# A nanobody against a Paenibacillus DUF2493 protein

The surface at issue on the target, a DUF2493 domain-containing protein from Paenibacillus, comprised a helical stretch, the loop following it and the C-terminal tail.

Target sequence: MTTIAIFGSRHYPKLNLVVEYVKSLSDDTIVISRGTRGVDHVAHVTAHFRGLLSRQFPAKYNENGNSAIYLSNVQVVSEAEMLVAFWDGKSTGTLQTIEVGYQHEKPVTIYGPDGEILENPLLT

Starting nanobody: QVQLVESGGGLVQAGGSLRLSCAASERISRFGVMGWFRQAPGKEREFVAAIGKNGGSTDYADSVKGRFTISRDNNKNTISLQMNSLKPEDTAVYYCAARFLYVKSRSAEYFFHWGQGTQVTVSS

Folding the sequences together gives this model.
């Protein structure tokens, strides 16, 4: 069993790439996400259509207040063996989860807005 | 949790110099970008300088270019800001900031680890 965090920008432009990625996973994969709109939701739904286990760790603002986003990120990153991000080139929420992944020394793959793998993303 | 601690702030006359240092709880070789921001009373936090992982990729705000020099010492696990030809306009709280991902951006929202700040006051 391999646990993969799949997450990304709320407005990622090519959500079909998320569907294709989840369809390519081995049958013993567990998908986890932050439960936000866009990439996270598409990954969750697609995993269910494939019959994969899928778990969501959404921010719980009522319980955790200002720490809700950080704690959600820590839950996702701690549960995952690797991280796969779909980033629109600007969203900071996606970068925040990636940063927690690096802090926890997890492998991270980042897909840019055109579906290219980013090793050292450039910003303007 | 990453901790950043600034030192070297103080009071200096216009035309004088100060050297700020920032120590990190992580090995700074893990950060893709580290830098300095500043905030004067009643103003927004503004970018001052940044330095990339290998030390050769530096970026400076126009208002400090030629007067300030950022440096990175992986052996001492610090970054520094040498501030020369100081002006009263340089009076601010100076913050050390960092991120793990090597992404070139001056925007404070792309920096996820912050120190508590050190005061620099330049008298006329």
């Amino acid at each position: 069993m391999t646990t993969i965090a799949i997450f990304g920008s709320r407005h990622y432009p090519k959500l079909n790439l998320v569907v294709e990625y989840v369809k390519s996973l081995s049958d013993d994969t567990i998908v986890i996400s932050r439960g936000t709109r866009g990439v996270d939701h598409v990954a969750h739904v697609t995993a269910h259509f494939r019959g994969l286990l899928s778990r969501q760790f959404p921010a719980k603002y009522n319980e955790n207040g200002n720490s809700a986003i950080y704690l959600s990120n820590v839950q996702v990153v701690s549960e995952a063996e690797m991280l796969v991000a779909f980033w629109d080139g600007k969203s900071t929420g996606t970068l925040q989860t990636i940063e927690v992944g690096y802090q926890h020394e997890k492998p991270v793959t980042i897909y840019g807005p055109d579906g290219e793998i980013l090793e050292n993303p450039l910003l303007t | 949790q990453v901790q950043l601690v600034e030192s070297g702030g103080g009071l200096v006359q216009a035309g004088g110099s100060l050297r700020l240092s920032c120590a990190a709880s992580e090995r700074i070789s893990r950060f893709g970008v580290m830098g300095w921001f500043r905030q004067a009373p009643g103003k927004e936090r503004e970018f001052v300088a940044a330095i990339g992982k290998n030390g050769g990729s530096t970026d400076y705000a126009d208002s400090v270019k030629g007067r300030f020099t950022i440096s990175r010492d992986n052996n001492k696990n610090t970054i520094s800001l040498q501030m020369n030809s100081l002006k009263p306009e340089d009076t601010a709280v100076y913050y050390c900031a960092a991120r793990f991902l090597y992404v070139k951006s001056r925007s404070a929202e792309y920096f996820f680890h912050w120190g508590q700040g050190t005061q620099v006051t330049v008298s006329s």

All structures and outcomes were computed, with nothing measured in a laboratory. Each candidate was made from the best design so far, called the template, and compared with it. Numbering ran sequentially along each chain, without an antibody scheme, and every swap was in the binder.

## The CDR3 and CDR1 loops

Candidate 1 made the CDR3 swaps p.Arg99Ile and p.Glu109Ile. The starting nanobody could not be placed reliably on the target, so none of its residues had known partners. Trading these two charges for hydrocarbon underperformed in silico, and the placement stayed uncertain.

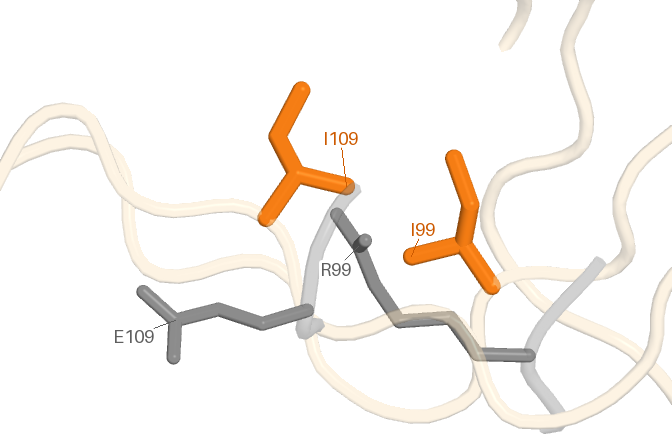
Swaps p.Arg99Ile and p.Glu109Ile are overlaid with old side chains gray and new ones orange, while target residues, blue elsewhere, lie too far away to appear. These views use one predicted model apiece and draw its polar contacts as dashes; the discussion ignores those that don't recur across predictions.

Candidate 2 combined p.Lys104Arg and p.Tyr110Phe, keeping a positive charge and removing a hydroxyl. The pair was predicted to be harmful, with no dependable contacts to explain why.

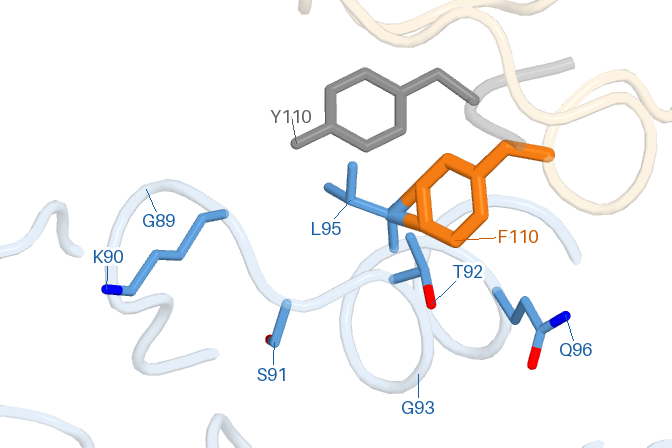
Swap p.Tyr110Phe is shown near target Thr92, Leu95 and Gln96.

Candidate 3 removed a positive charge from CDR1 with p.Arg30Asn and added one to CDR3 with p.Tyr102Arg. It underperformed in silico and found no clear position on the target.

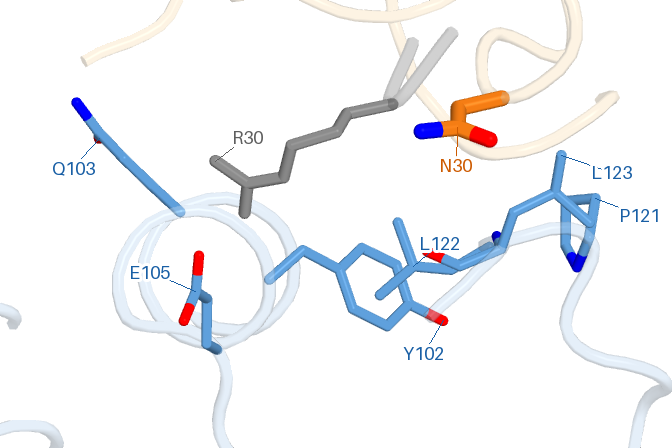
Swap p.Arg30Asn is shown near target Tyr102, Gln103 and Glu105.

Candidate 4 made CDR3 more positive through p.Glu109Gln and p.Phe112Arg. This was predicted to be harmful, again without a trustworthy structure, and the starting sequence remained the template.

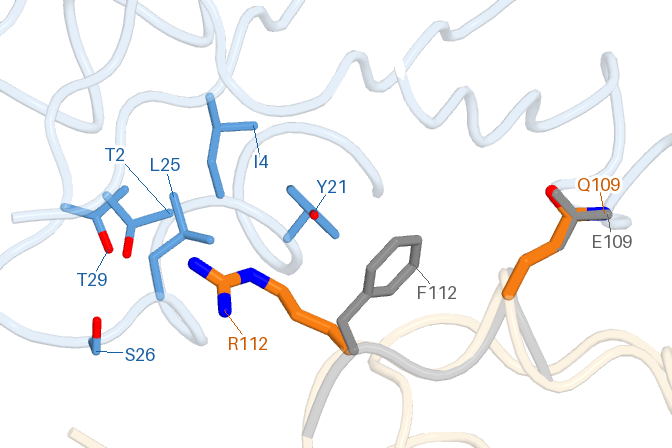
Swaps p.Glu109Gln and p.Phe112Arg are overlaid near target Tyr21, Leu25 and Ser26.

Candidate 5 carried p.Leu101Ile and p.Val103Gly, in the middle of CDR3. It outperformed the start by a wide margin in silico and became the template. In the now well-defined complex, binder Ile101 nestled among target Leu95, Ile98, Glu99, Tyr102, Pro121 and Leu122, and its backbone hydrogen-bonded to Glu99. Binder Gly103 only grazed target Leu122. Isoleucine, which branches close to the backbone, may have suited this largely hydrophobic patch between helix and tail, while glycine may have let the loop turn. Their contributions could not be separated.

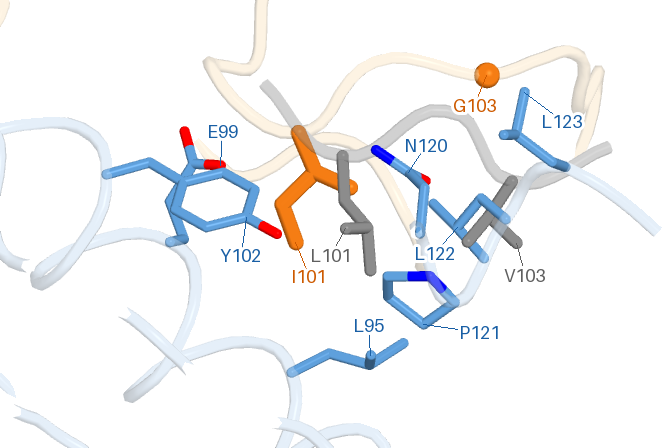
Swaps p.Leu101Ile and p.Val103Gly are shown with target Leu95, Glu99, Tyr102 and Leu122.

## The target helix and its flanks

Candidate 6 introduced p.Arg30Asn and p.Tyr110Met. Binder Arg30 had formed a salt bridge with target Glu105 and a hydrogen bond to the Gln103 backbone, while binder Tyr110 had rested against target Thr92, Leu95 and Leu122. The swaps were predicted to be very harmful. The complex lost definition, perhaps because short, neutral asparagine could not replace the salt bridge and methionine lacked the ring's broad face.

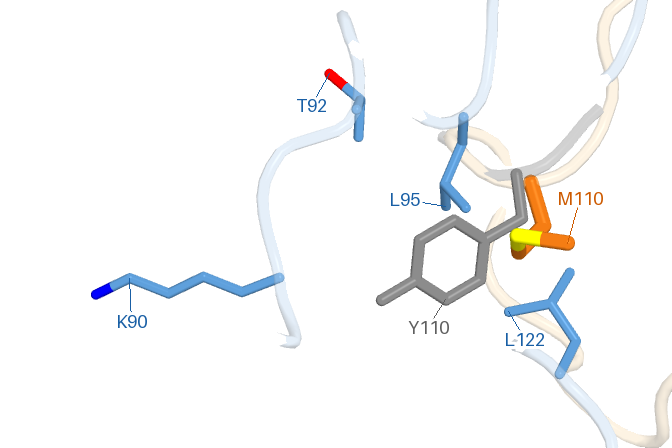
Swap p.Tyr110Met is laid onto the template's pose beside target Thr92, Leu95 and Leu122.

Candidate 7 joined p.Phe100Tyr to the reversion p.Ile101Leu in the hydrophobic patch. Binder Phe100 had lain against target Glu99 and Gln103, with a backbone hydrogen bond to Glu99. The candidate underperformed badly in silico. Binder Tyr100 kept those contacts and added target Tyr102, but Leu101, though retaining its backbone bond, packed against only target Tyr102 and Leu122. Poorer filling of the patch was a plausible cause, although the added hydroxyl could have contributed.

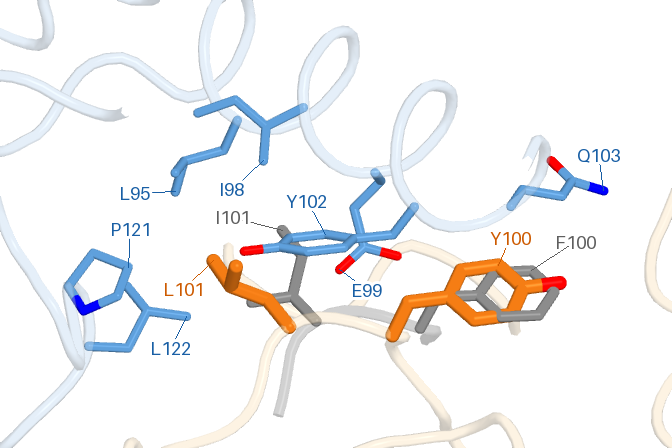
Swaps p.Phe100Tyr and p.Ile101Leu are shown with target Leu95, Ile98, Glu99 and Tyr102.

Candidate 8 changed the ring beside target Glu99 with p.Phe100Leu, and the glycine near target Leu122 with p.Gly103Tyr. The prediction was strongly harmful, and no reliable arrangement emerged. Leucine may have covered the helix less well, or tyrosine may have hindered the loop's turn.

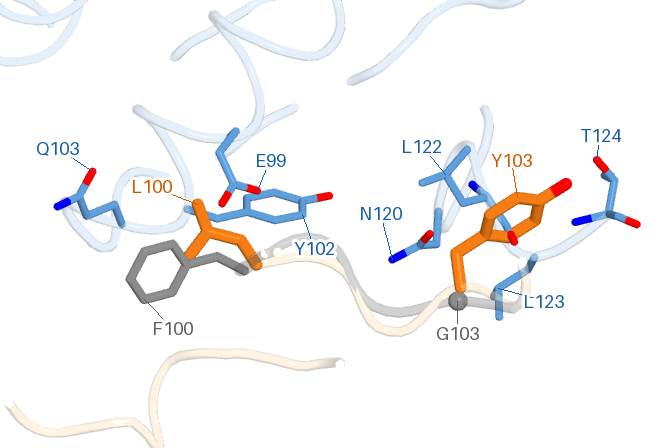
Swaps p.Phe100Leu and p.Gly103Tyr are laid onto the template's pose near target Glu99, Gln103 and Leu122.

## Along the target's tail

Candidate 9 carried p.Arg99Tyr and p.Lys104Gly. Both old residues had met target Leu122, arginine by packing and lysine through a hydrogen bond between backbones. In silico it underperformed severely, leaving its position unresolved. Glycine can form the same bond, but its flexibility may have loosened the segment, and a rigid ring may have fitted poorly in arginine's place.

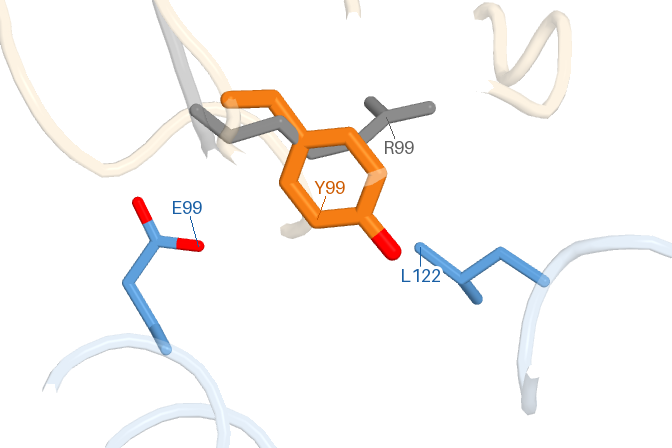
Swap p.Arg99Tyr is laid onto the template's pose beside target Glu99 and Leu122.

Candidate 10 paired p.Ile101Val, in the hydrophobic patch, with p.Tyr102Arg, where the binder's backbone had hydrogen-bonded to target Asn120. Together they were predicted to be very harmful. No new contacts could be trusted, but valine, one carbon smaller, may have underfilled the patch, and the added charge may also have mattered.

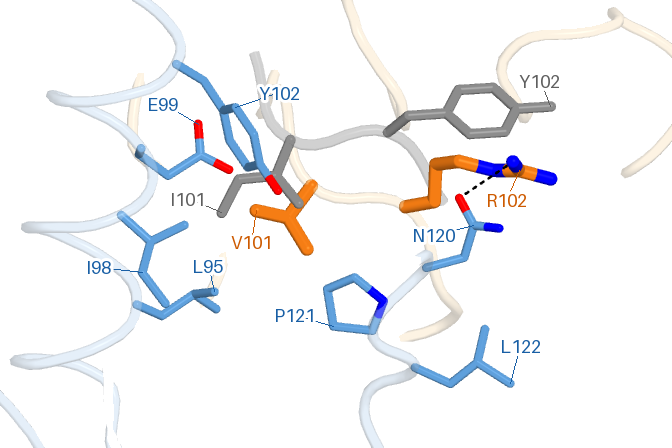
Swaps p.Ile101Val and p.Tyr102Arg are shown with target Leu95, Ile98, Asn120 and Leu122.

Candidate 11 introduced p.Lys104Arg and p.Ser105Arg. Binder Lys104 had bonded to the backbone of target Leu122, whereas Ser105 had lacked a consistent partner. The candidate outperformed the template in silico, and both swaps were carried forward. Binder Arg104 made backbone-to-backbone hydrogen bonds with target Leu122 and Leu123. Binder Arg105 bonded likewise to target Leu122 and lay against Leu122 and Thr124. No salt bridge appeared, so the gain more likely came from backbone pairing and packing along the tail than from charge.

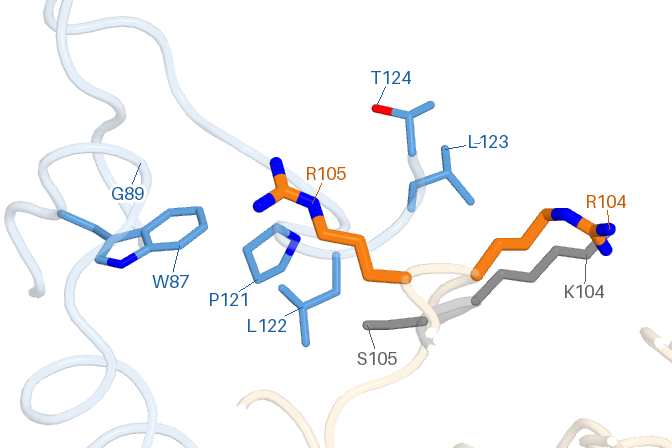
Swaps p.Lys104Arg and p.Ser105Arg are shown with target Leu122, Leu123 and Thr124.

## Between helix and tail

Candidate 12 combined p.Ile101Leu with p.Tyr102Gly. The isoleucine had bridged helix and tail, while the tyrosine had by now only brushed target Asn120, Leu122 and Leu123. The pair underperformed in silico. Binder Leu101 lost just its packing against target Glu99, and Gly102 faintly touched target Asn120 and Leu122. An altered fit or a floppier loop could have been responsible.

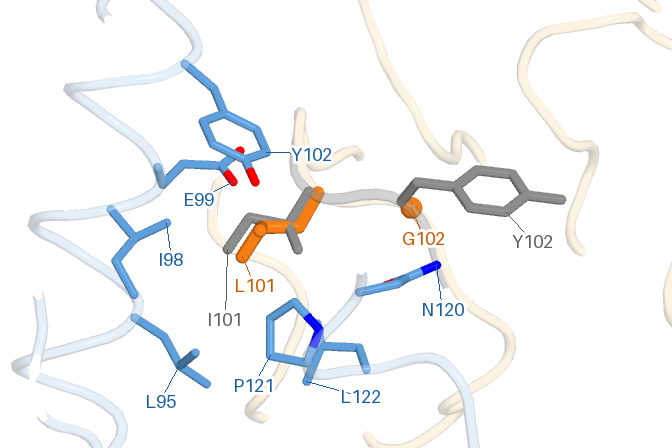
Swaps p.Ile101Leu and p.Tyr102Gly are shown with target Glu99, Tyr102, Asn120 and Leu122.

Candidate 13 made p.Phe100Arg and p.Gly103Pro. The phenylalanine had covered target Glu99, Tyr102 and Gln103, and the glycine had skimmed target Leu122 and Leu123. These swaps were predicted to be highly harmful, and the binder's placement became uncertain. Arginine may have been a poor substitute for a ring despite the nearby glutamate, or proline may have forced an unsuitable bend.

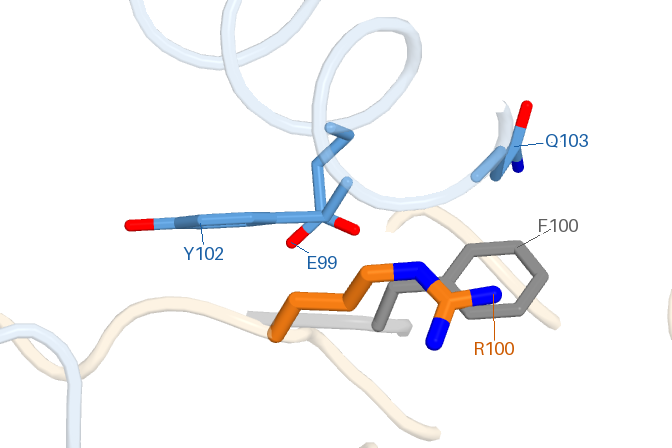
Swap p.Phe100Arg is shown with target Glu99, Tyr102 and Gln103.

Candidate 14 carried p.Glu26Leu in CDR1 and p.Tyr102Pro. Both old residues had made only glancing contact, the glutamate with target Gln103 and the tyrosine with the tail. This candidate outperformed the template in silico and replaced it. Binder Pro102 settled against target Tyr102, while binder Leu26 had no regular partner. Elsewhere, binder Gln1 stopped packing against target Tyr70, and binder Arg30 lost its salt bridge to target Glu105, suggesting that the bridge was dispensable. Proline sits well on aromatic rings and may have stiffened the loop usefully, though leucine's part was not isolated.

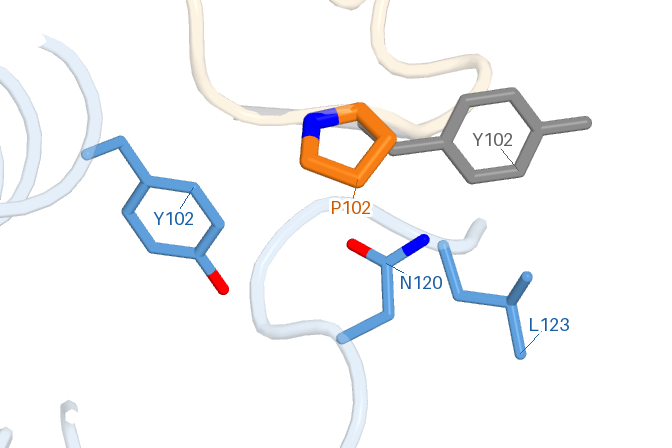
Swap p.Tyr102Pro is shown with target Tyr102, Asn120 and Leu123.

## The helix's polar residues

Candidate 15 introduced p.Arg30Tyr and p.Phe100Leu. The arginine had still bonded to the backbone of target Gln103, and the phenylalanine had spanned target Glu99, Tyr102 and Gln103. It underperformed greatly in silico, yielding no credible complex. Losing arginine's hydrogen bond, the flat ring or both was a possible reason.

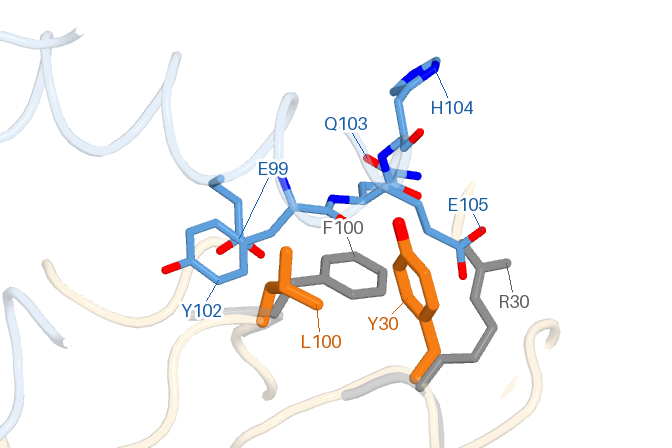
Swaps p.Arg30Tyr and p.Phe100Leu are laid onto the template's pose near target Glu99, Gln103 and Glu105.

Candidate 16 combined p.Arg99Ser and p.Phe112Ile. Binder Arg99 had leaned on target Leu122, and binder Phe112 on target Leu95, Gln96 and Glu99. The pair was predicted to be very harmful. The binder could no longer be positioned with confidence, perhaps because the smaller side chains left gaps around both target leucines.

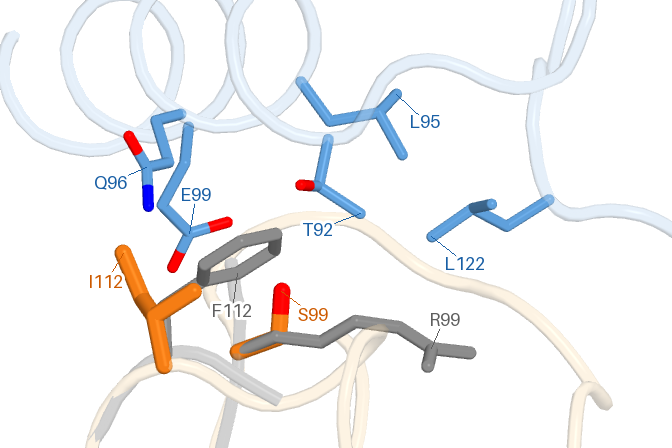
Swaps p.Arg99Ser and p.Phe112Ile are laid onto the template's pose near target Leu95, Gln96 and Leu122.

## The whole interface

Candidate 14 was the best overall and far outperformed the start in silico. It carried p.Glu26Leu, p.Leu101Ile, p.Tyr102Pro, p.Val103Gly, p.Lys104Arg and p.Ser105Arg.

Final nanobody: QVQLVESGGGLVQAGGSLRLSCAASLRISRFGVMGWFRQAPGKEREFVAAIGKNGGSTDYADSVKGRFTISRDNNKNTISLQMNSLKPEDTAVYYCAARFIPGRRRSAEYFFHWGQGTQVTVSS

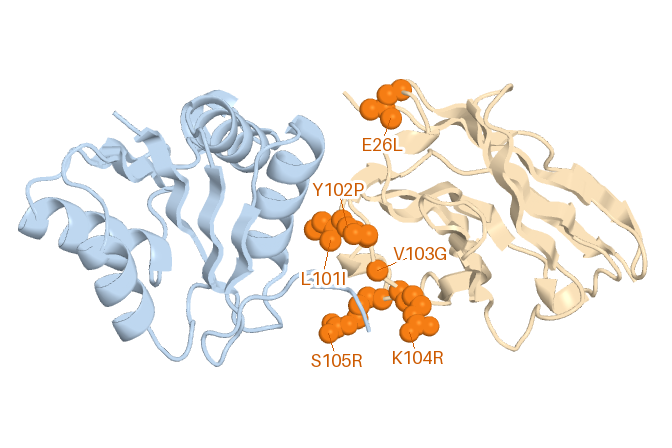
The final complex is shown with the target pale blue, the binder pale orange and side chains that differ from the start as orange spheres.

The predictions favored a CDR3 spanning the target's helix and tail. At its centre, binder Ile101 filled the hydrophobic patch, supported by aromatic side chains at 100, 110 and 112 and by the long Arg99. Target Glu99 took hydrogen bonds from binder His113 and the backbone at 100 and 101, while binder Arg30 reached the backbone of target Gln103. The favored loop continued with proline at 102, glycine at 103 and arginines at 104 and 105, whose backbones paired with the tail.

Because swaps always came in pairs, each single preference remained an inference. With that caution, the predictions argued against leucine or valine at binder position 101, replacing Phe100 or Arg30, putting tyrosine or proline at 103, and giving up Arg99 or the rings at 110 and 112.